Side-chain replacements in a minibinder against UPF0145 protein DPV93_03295

The target was the UPF0145 protein DPV93_03295 from Pasteurellaceae.

Target sequence: MILTTTPQIEGKQIVEYKQIVFGEVVAGANIVRDFIAGITDIIGGRSGVYESRLSRAREEALEELAKRALAVGANAVVGIEVNYTTMGAKNMFVISASGTAVVVR

Starting minibinder sequence: GEPYFFTGELIDENGKKVPAHAIVKNLVVELAYKDSDGTTHAKVLQPLGNDRFQVLSFNDKTDEIEVKDVNASQLKFIFSLKDKKILIPQ

Folding the sequences together gives this model.
């Protein structure tokens, strides 16, 4: 599954537009607090061993979006946007990923 | 991409220079710092395209999340490292 923020994929043709797809993760301020604690324990410079819970939550939203795109027969999602939205409770927020599920060849 | 880690400085809400730490991955900047009043902050700069960003802000005094859409010209973060420098457009 190809995921991109661009409206097109270079070198491929969109042959079908399926539908808009979404992925959403609800998060609390606690995972932002955990990022603060974790960053001071930097592991091996640019090592891939550390991933903030916040970064993980963003990836979960994208994974859900990709799963929904696959379910409708898409092989790509174009025009992806990731947004944060506060909830009524100020200690909580939503990470949403949206995009257009398409077939490319 | 792989995350990229920075230790540098920024100008806090009081106009004072303070140490800061950042993780950069896929153009998303996650940063943390303690301001000159002792309040600890975290910010996430999420690109929206077209020189726009969402800034998610947290501090340990209020324990609240704020989200604000800004243009790149409104960002005033300057990272200086011994060997590298990240300039965030104002």
């Amino acid at each position: 599954m190809i995921l991109t923020t661009t409206p097109q994929i270079e070198g491929k043709q969109i042959v079908e537009y399926k539908q808009i797809v979404f992925g959403e993760v609800v998060a609390g301020a606690n995972i932002v607090r955990d990022f603060i604690a974790g960053i001071t324990d930097i592991i091996g410079g640019r090592s891939g061993v550390y991933e903030s819970r916040l970064s993980r939550a963003r990836e979960e939203a994208l994974e859900e979006l990709a799963k929904r795109a696959l379910a409708v027969g898409a092989n790509a999602v174009v025009g992806i946007e990731v947004n944060y939205t506060t909830m009524g409770a100020k200690n909580m927020f939503v990470i949403s990923a949206s995009g257009t599920a398409v077939v490319v060849r | 991409g792989e995350p990229y880690f920075f230790t540098g400085e920024l100008i806090d809400e009081n106009g004072k220079k303070v140490p800061a730490h950042a993780i950069v991955k896929n153009l998303v900047v996650e940063l943390a710092y303690k301001d000159s009043d002792g309040t600890t902050h975290a910010k996430v700069l999420q690109p929206l395209g077209n020189d726009r960003f969402q800034v998610l802000s947290f501090n340990d005094k209020t324990d609240e999340i704020e989200v604000k859409d800004v243009n790149a010209s409104q960002l005033k973060f300057i990272f200086s490292l011994k060997d590298k420098k990240i300039l965030i457009p104002q």

All structures and binding outcomes here were predicted by computer, and none was measured.

Candidate 1. With binder glutamate 64 changed to valine, the minibinder was predicted to bind less readily. Both side chains lay against target Lys90, loop to loop, but valine offered no negative charge to complement the lysine. Elsewhere, binder Ile65 reached target Asn91, while binder Gln46 lost its hydrogen bond to target Tyr84 and binder Gln54 left target Asn83. The starting sequence remained the working design.

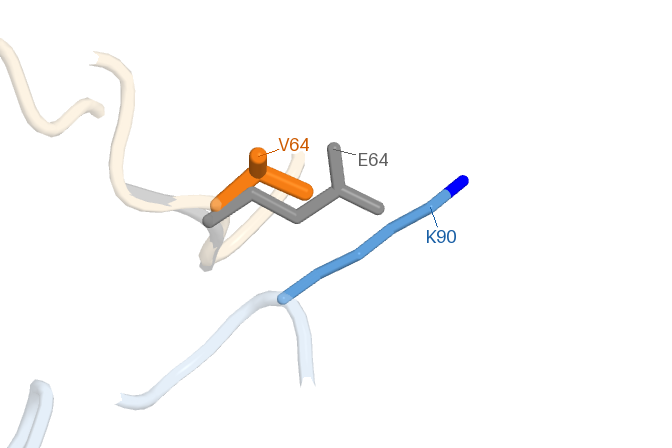
Glutamate 64 to valine beside target Lys90, with the old side chain gray, the new one orange and target residues blue. Here and below, any dashes link polar atoms that lie close in one sampled model; the description keeps to bonds found in a majority of the models.

Candidate 2. For this binder, replacing glutamate 30 with asparagine hindered predicted binding. From strand 3, the glutamate had touched target Phe35 and Leu54, hydrogen-bonded to Ser52 and formed a salt bridge with Arg58. The variant could not be placed reliably on the target, perhaps because a neutral amide cannot preserve that charge pair. Glutamate stayed.

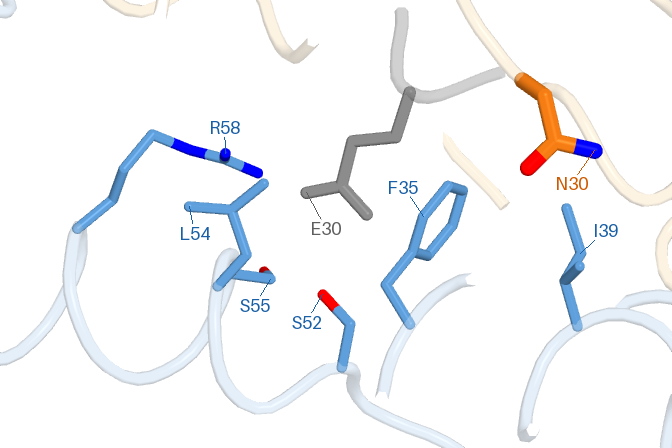
Glutamate 30 to asparagine, overlaid on the earlier pose near target Phe35, Ser52, Leu54 and Arg58.

Candidate 3. Bearing the replacement of phenylalanine 5 with leucine, the binder was expected to bind less strongly. The ring on strand 1 had met target Ile42 and Tyr50, whereas leucine reached only Ile42. Binder Leu56 and Ile65 picked up target Val32, and binder Glu30 left target Leu54. The lost contact between aromatic rings probably mattered, and phenylalanine was kept.

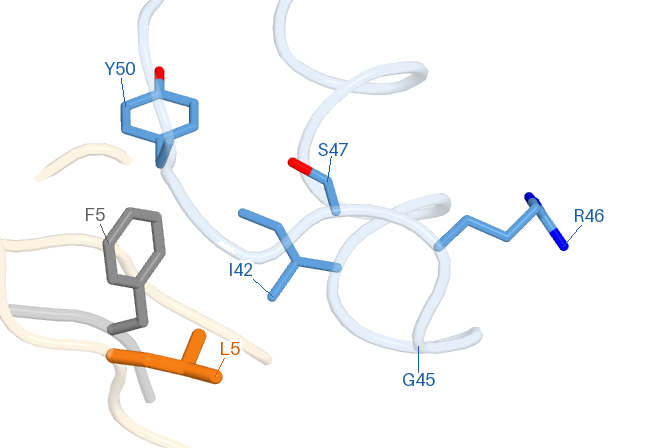
Phenylalanine 5 to leucine near target Ile42 and Tyr50.

Candidate 4. The modeled complex suggested that changing binder phenylalanine 58 to leucine left binding about the same. On strand 5, phenylalanine had covered Ala29, Val32, Arg33 and Ile36 of a target helix; leucine retained only Val32 and Arg33. A new salt bridge from binder Asp60 to target Arg33, and contact between binder Leu56 and target Val32, may have compensated. The working design was unchanged.

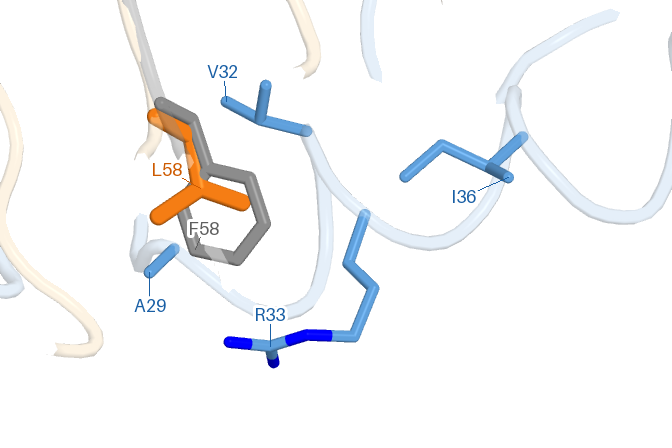
Phenylalanine 58 to leucine with target Ala29, Val32, Arg33 and Ile36.

Candidate 5. When binder leucine 56 became glutamine, the computed association was far weaker than in the working design. Leucine, on strand 5, had nestled against the rings of target Tyr84 and Phe93, and the variant had no dependable binding arrangement. A polar amide was probably costly to bury in such a hydrophobic spot, so leucine stayed.

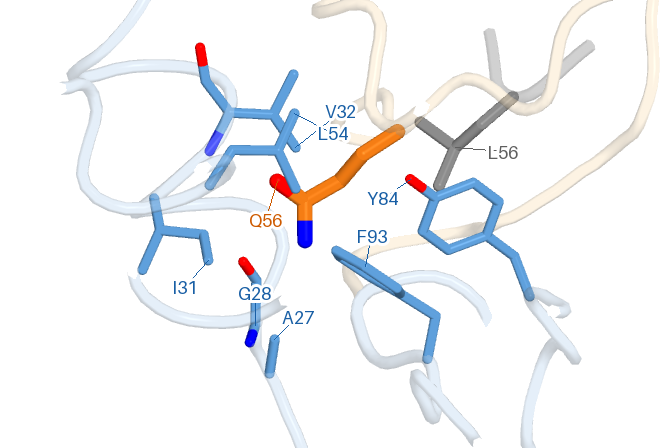
Leucine 56 to glutamine, overlaid on the earlier pose near target Val32, Tyr84 and Phe93.

Candidate 6. With leucine 48 changed to tyrosine, the binder was predicted to bind much as before. From strand 4, leucine had only grazed Val82 and Asn83 on a target strand. Tyrosine brushed Glu81 as well but made no firm contact, so the extra bulk seemed to offer little. It was not adopted.

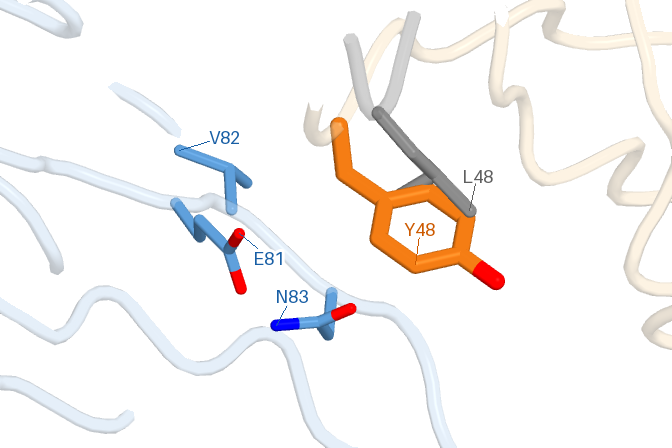
Leucine 48 to tyrosine beside target Glu81, Val82 and Asn83.

Candidate 7. For this binder, replacing glutamate 30 with glycine greatly hindered predicted binding, and no trustworthy complex emerged. Glycine had no side chain to pair with target Arg58, bond to Ser52 or cover Phe35 and Leu54. Its flexibility may also have unsettled the binder's strand. Glutamate was retained.

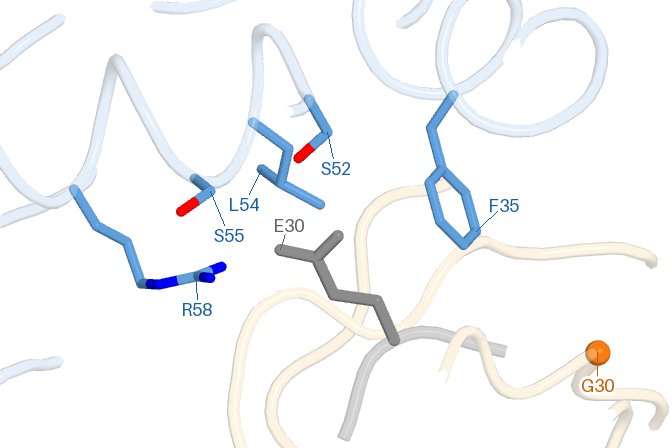
Glutamate 30 to glycine, overlaid on the earlier pose near target Phe35, Ser52, Leu54 and Arg58.

Candidate 8. Carrying the replacement of leucine 48 with lysine, the binder was expected to bind more strongly. Where leucine had merely skimmed the target, lysine formed a salt bridge with Glu81 and a hydrogen bond to Asn83. A long, positively charged side chain apparently suited this polar patch better than leucine or tyrosine. This became the working design.

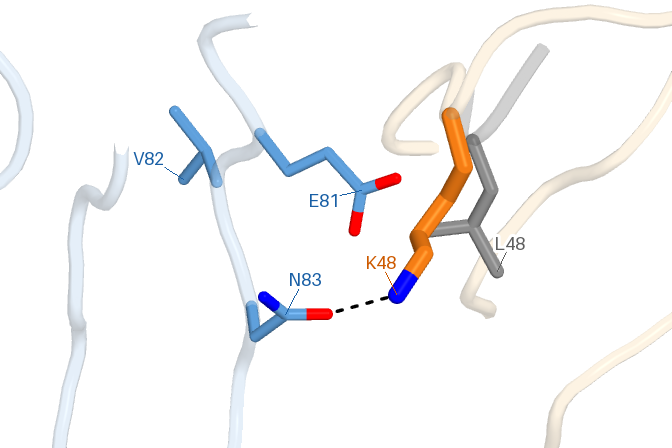
Leucine 48 to lysine with target Glu81, Val82 and Asn83.

Candidate 9. Modeling suggested that changing binder valine 44 to isoleucine made little difference to binding. Both branched side chains, on strand 4, rested against target Leu54 and Tyr84, so the added carbon found no new partner. Binder Lys48 gained a hydrogen bond to the backbone of target Val82, without a clear benefit. Valine stayed.

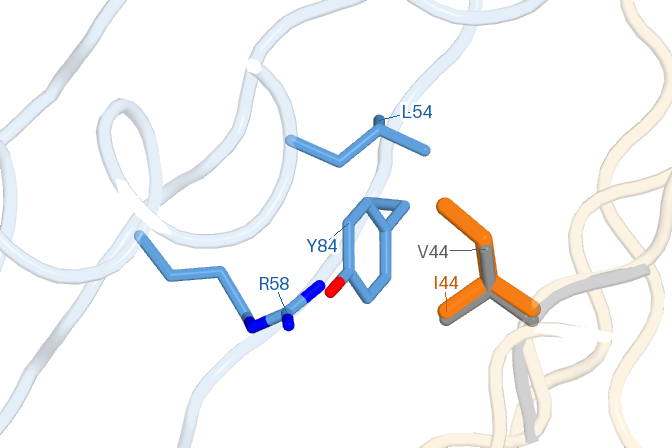
Valine 44 to isoleucine near target Leu54, Arg58 and Tyr84.

Candidate 10. When binder leucine 56 became isoleucine, predicted binding was weaker than in the working design. Isoleucine kept contact with target Tyr84 but lost Phe93, although binder Lys48 again bonded to the backbone of target Val82. Together with the glutamine result, this implied that the site needed shape as well as hydrophobicity: isoleucine branches closer to the backbone and fills space differently. Leucine was kept.

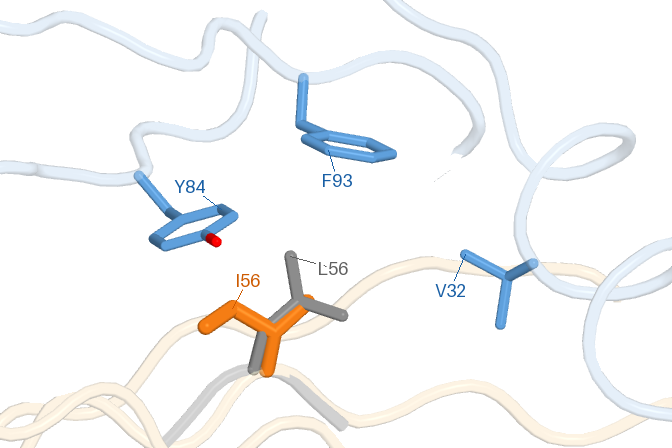
Leucine 56 to isoleucine with target Val32, Tyr84 and Phe93.

Candidate 11. With glutamine 46 changed to phenylalanine, the binder was predicted to bind far less readily. The ring, on strand 4, still touched target Val82 and Tyr84 but could not reproduce glutamine's hydrogen bond to Tyr84. Binder Lys48 lost its salt bridge to target Glu81, binder Ile23 left target Phe35, and binder Glu30 left target Leu54. New hydrogen bonds, from Glu30 to target Tyr50 and from Lys48 to the target Val82 backbone, did not compensate. The bulky ring may have shifted the wider interface, and it was rejected.

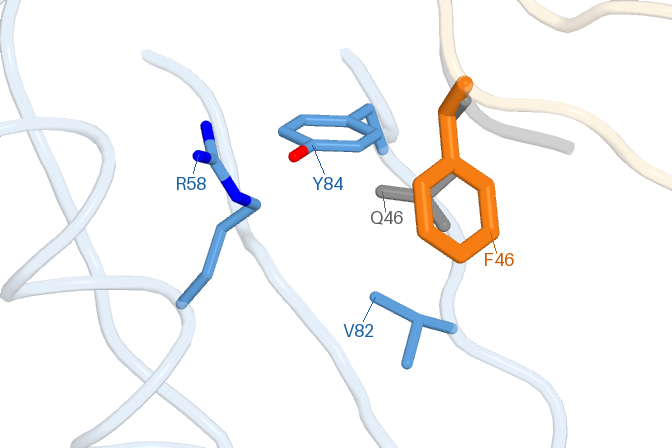
Glutamine 46 to phenylalanine near target Arg58, Val82 and Tyr84.

Candidate 12. For this binder, replacing phenylalanine 58 with tyrosine helped predicted binding. Tyrosine covered the same target residues, Ala29, Val32, Arg33 and Ile36, and binder Lys48 gained the hydrogen bond to the target Val82 backbone. That bond had also appeared in unimproved candidates, so the contacts did not readily explain the gain. Tyr58 joined Lys48 in the working design.

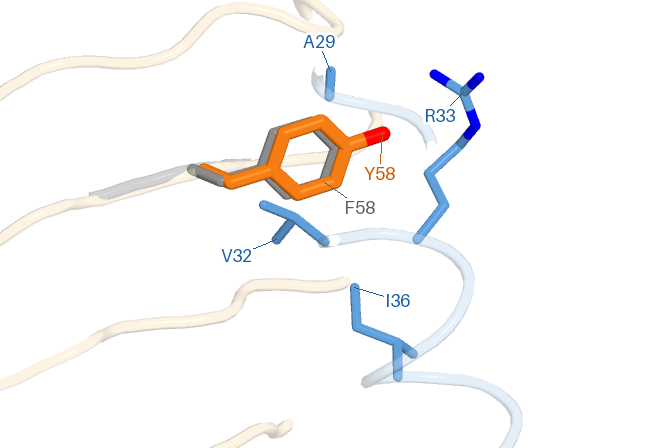
Phenylalanine 58 to tyrosine with target Ala29, Val32, Arg33 and Ile36.

Candidate 13. Bearing the replacement of lysine 43 with isoleucine, the binder was expected to bind less strongly. Neither side chain, on strand 4, made lasting contact with the target, although binder Lys48 lost its bond to the target Val82 backbone. Any effect was presumably indirect, and its cause was unclear. Lysine stayed.

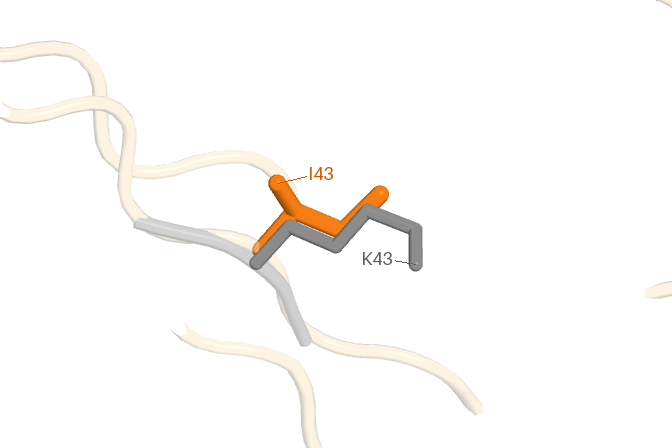
Lysine 43 to isoleucine, with no target residue near enough to be drawn.

Candidate 14. The modeled complex suggested that changing binder glutamine 46 to isoleucine left binding essentially unchanged. Isoleucine still lay against target Tyr84 but gave up the hydrogen bond to it and the contact with Val82. Binder Lys48 settled against target Glu81, while binder Ala32 left target Phe35. The hydrogen bond thus seemed dispensable, making size or shape the likelier problem with phenylalanine. Glutamine was retained.

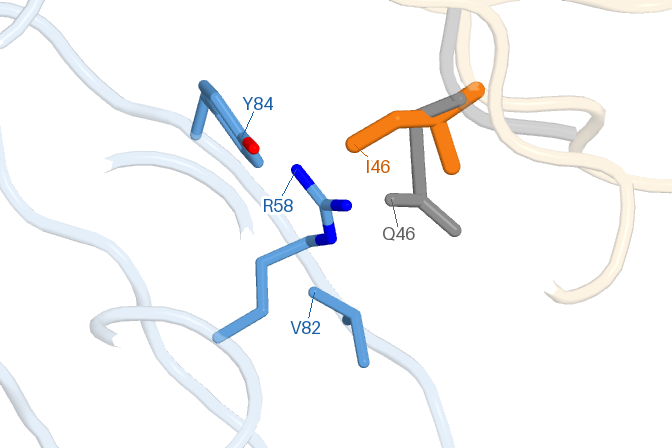
Glutamine 46 to isoleucine near target Arg58, Val82 and Tyr84.

Candidate 15. When binder glutamate 30 became aspartate, the computed association was stronger than in the working design. Aspartate preserved the salt bridge with target Arg58 and the contacts with Phe35 and Leu54, while shedding hydrogen bonds to Ser52 and the Ser55 backbone. Set beside asparagine and glycine, this pointed to negative charge as the key property. The contacts did not show why shorter was better, though aspartate has less flexibility to surrender on binding. It was carried forward.

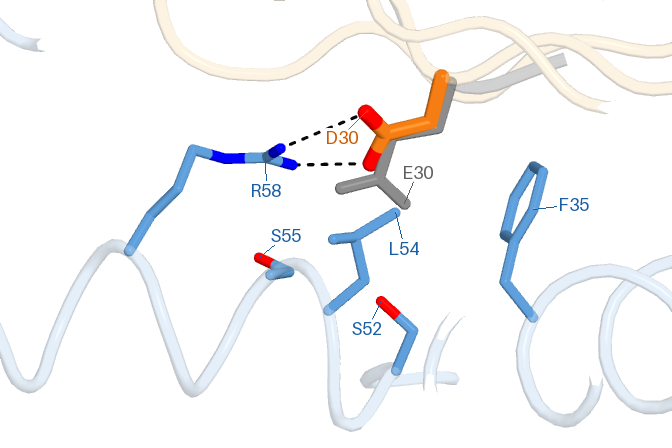
Glutamate 30 to aspartate with target Phe35, Ser52, Leu54, Ser55 and Arg58.

Candidate 16. With alanine 32 changed to tyrosine, the binder was predicted to bind far less readily. Alanine's methyl group, on strand 3, had sat against target Phe35, and the variant could not be positioned with confidence. There was probably no room for a large ring so close to the target helix. Alanine stayed.

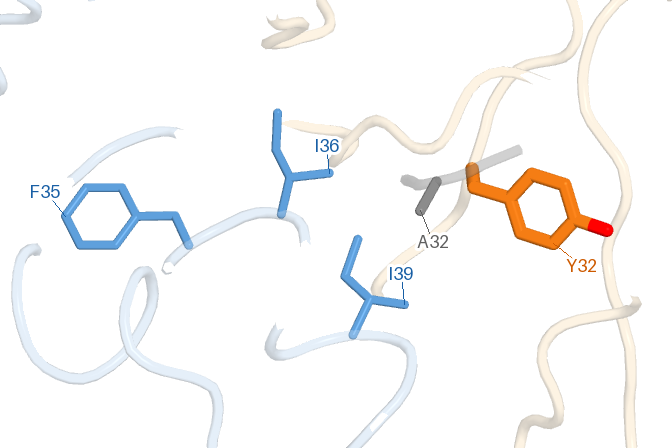
Alanine 32 to tyrosine, overlaid on the earlier pose near target Phe35, Ile36 and Ile39.

The best design was candidate 15, which combined leucine 48 to lysine, phenylalanine 58 to tyrosine and glutamate 30 to aspartate. Its interface was modeled with confidence, and its predicted binding was far better than at the start.

Final sequence: GEPYFFTGELIDENGKKVPAHAIVKNLVVDLAYKDSDGTTHAKVLQPKGNDRFQVLSYNDKTDEIEVKDVNASQLKFIFSLKDKKILIPQ

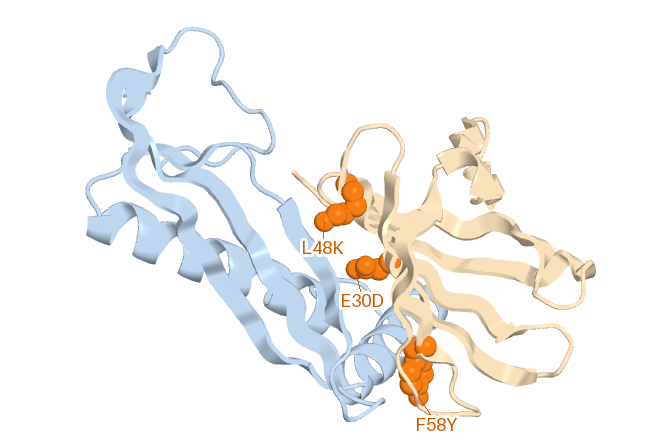
The whole final complex, with the target pale blue, the binder pale orange and side chains that differ from the start as orange spheres.

Overall, the predictions favored a binder sheet with closely fitted hydrophobic side chains and well-placed charges. They preferred an acid at binder position 30 facing target Arg58, ideally aspartate, and lysine at 48 facing target Glu81 and Asn83. Binder Lys25 and Asp63 also paired with target Glu59 and Arg33, although neither was varied.

For packing, the predictions favored phenylalanine at binder position 5 against target Ile42 and Tyr50, small alanine at 32 against Phe35, leucine at 56 against Tyr84 and Phe93, and tyrosine at 58 over the helix from Ala29 to Ile36. Near target Tyr84, binder position 44 accepted valine or isoleucine, and 46 accepted glutamine or isoleucine.

The changes to avoid, by these predictions, were removing the charge at binder position 30, introducing large rings at 32 or 46, placing glutamine or isoleucine at 56, and shrinking position 5 to leucine. Exchanging binder Glu64 or Lys43 for a branched hydrophobic residue was also disfavored, even though Lys43 had no steady partner on the target.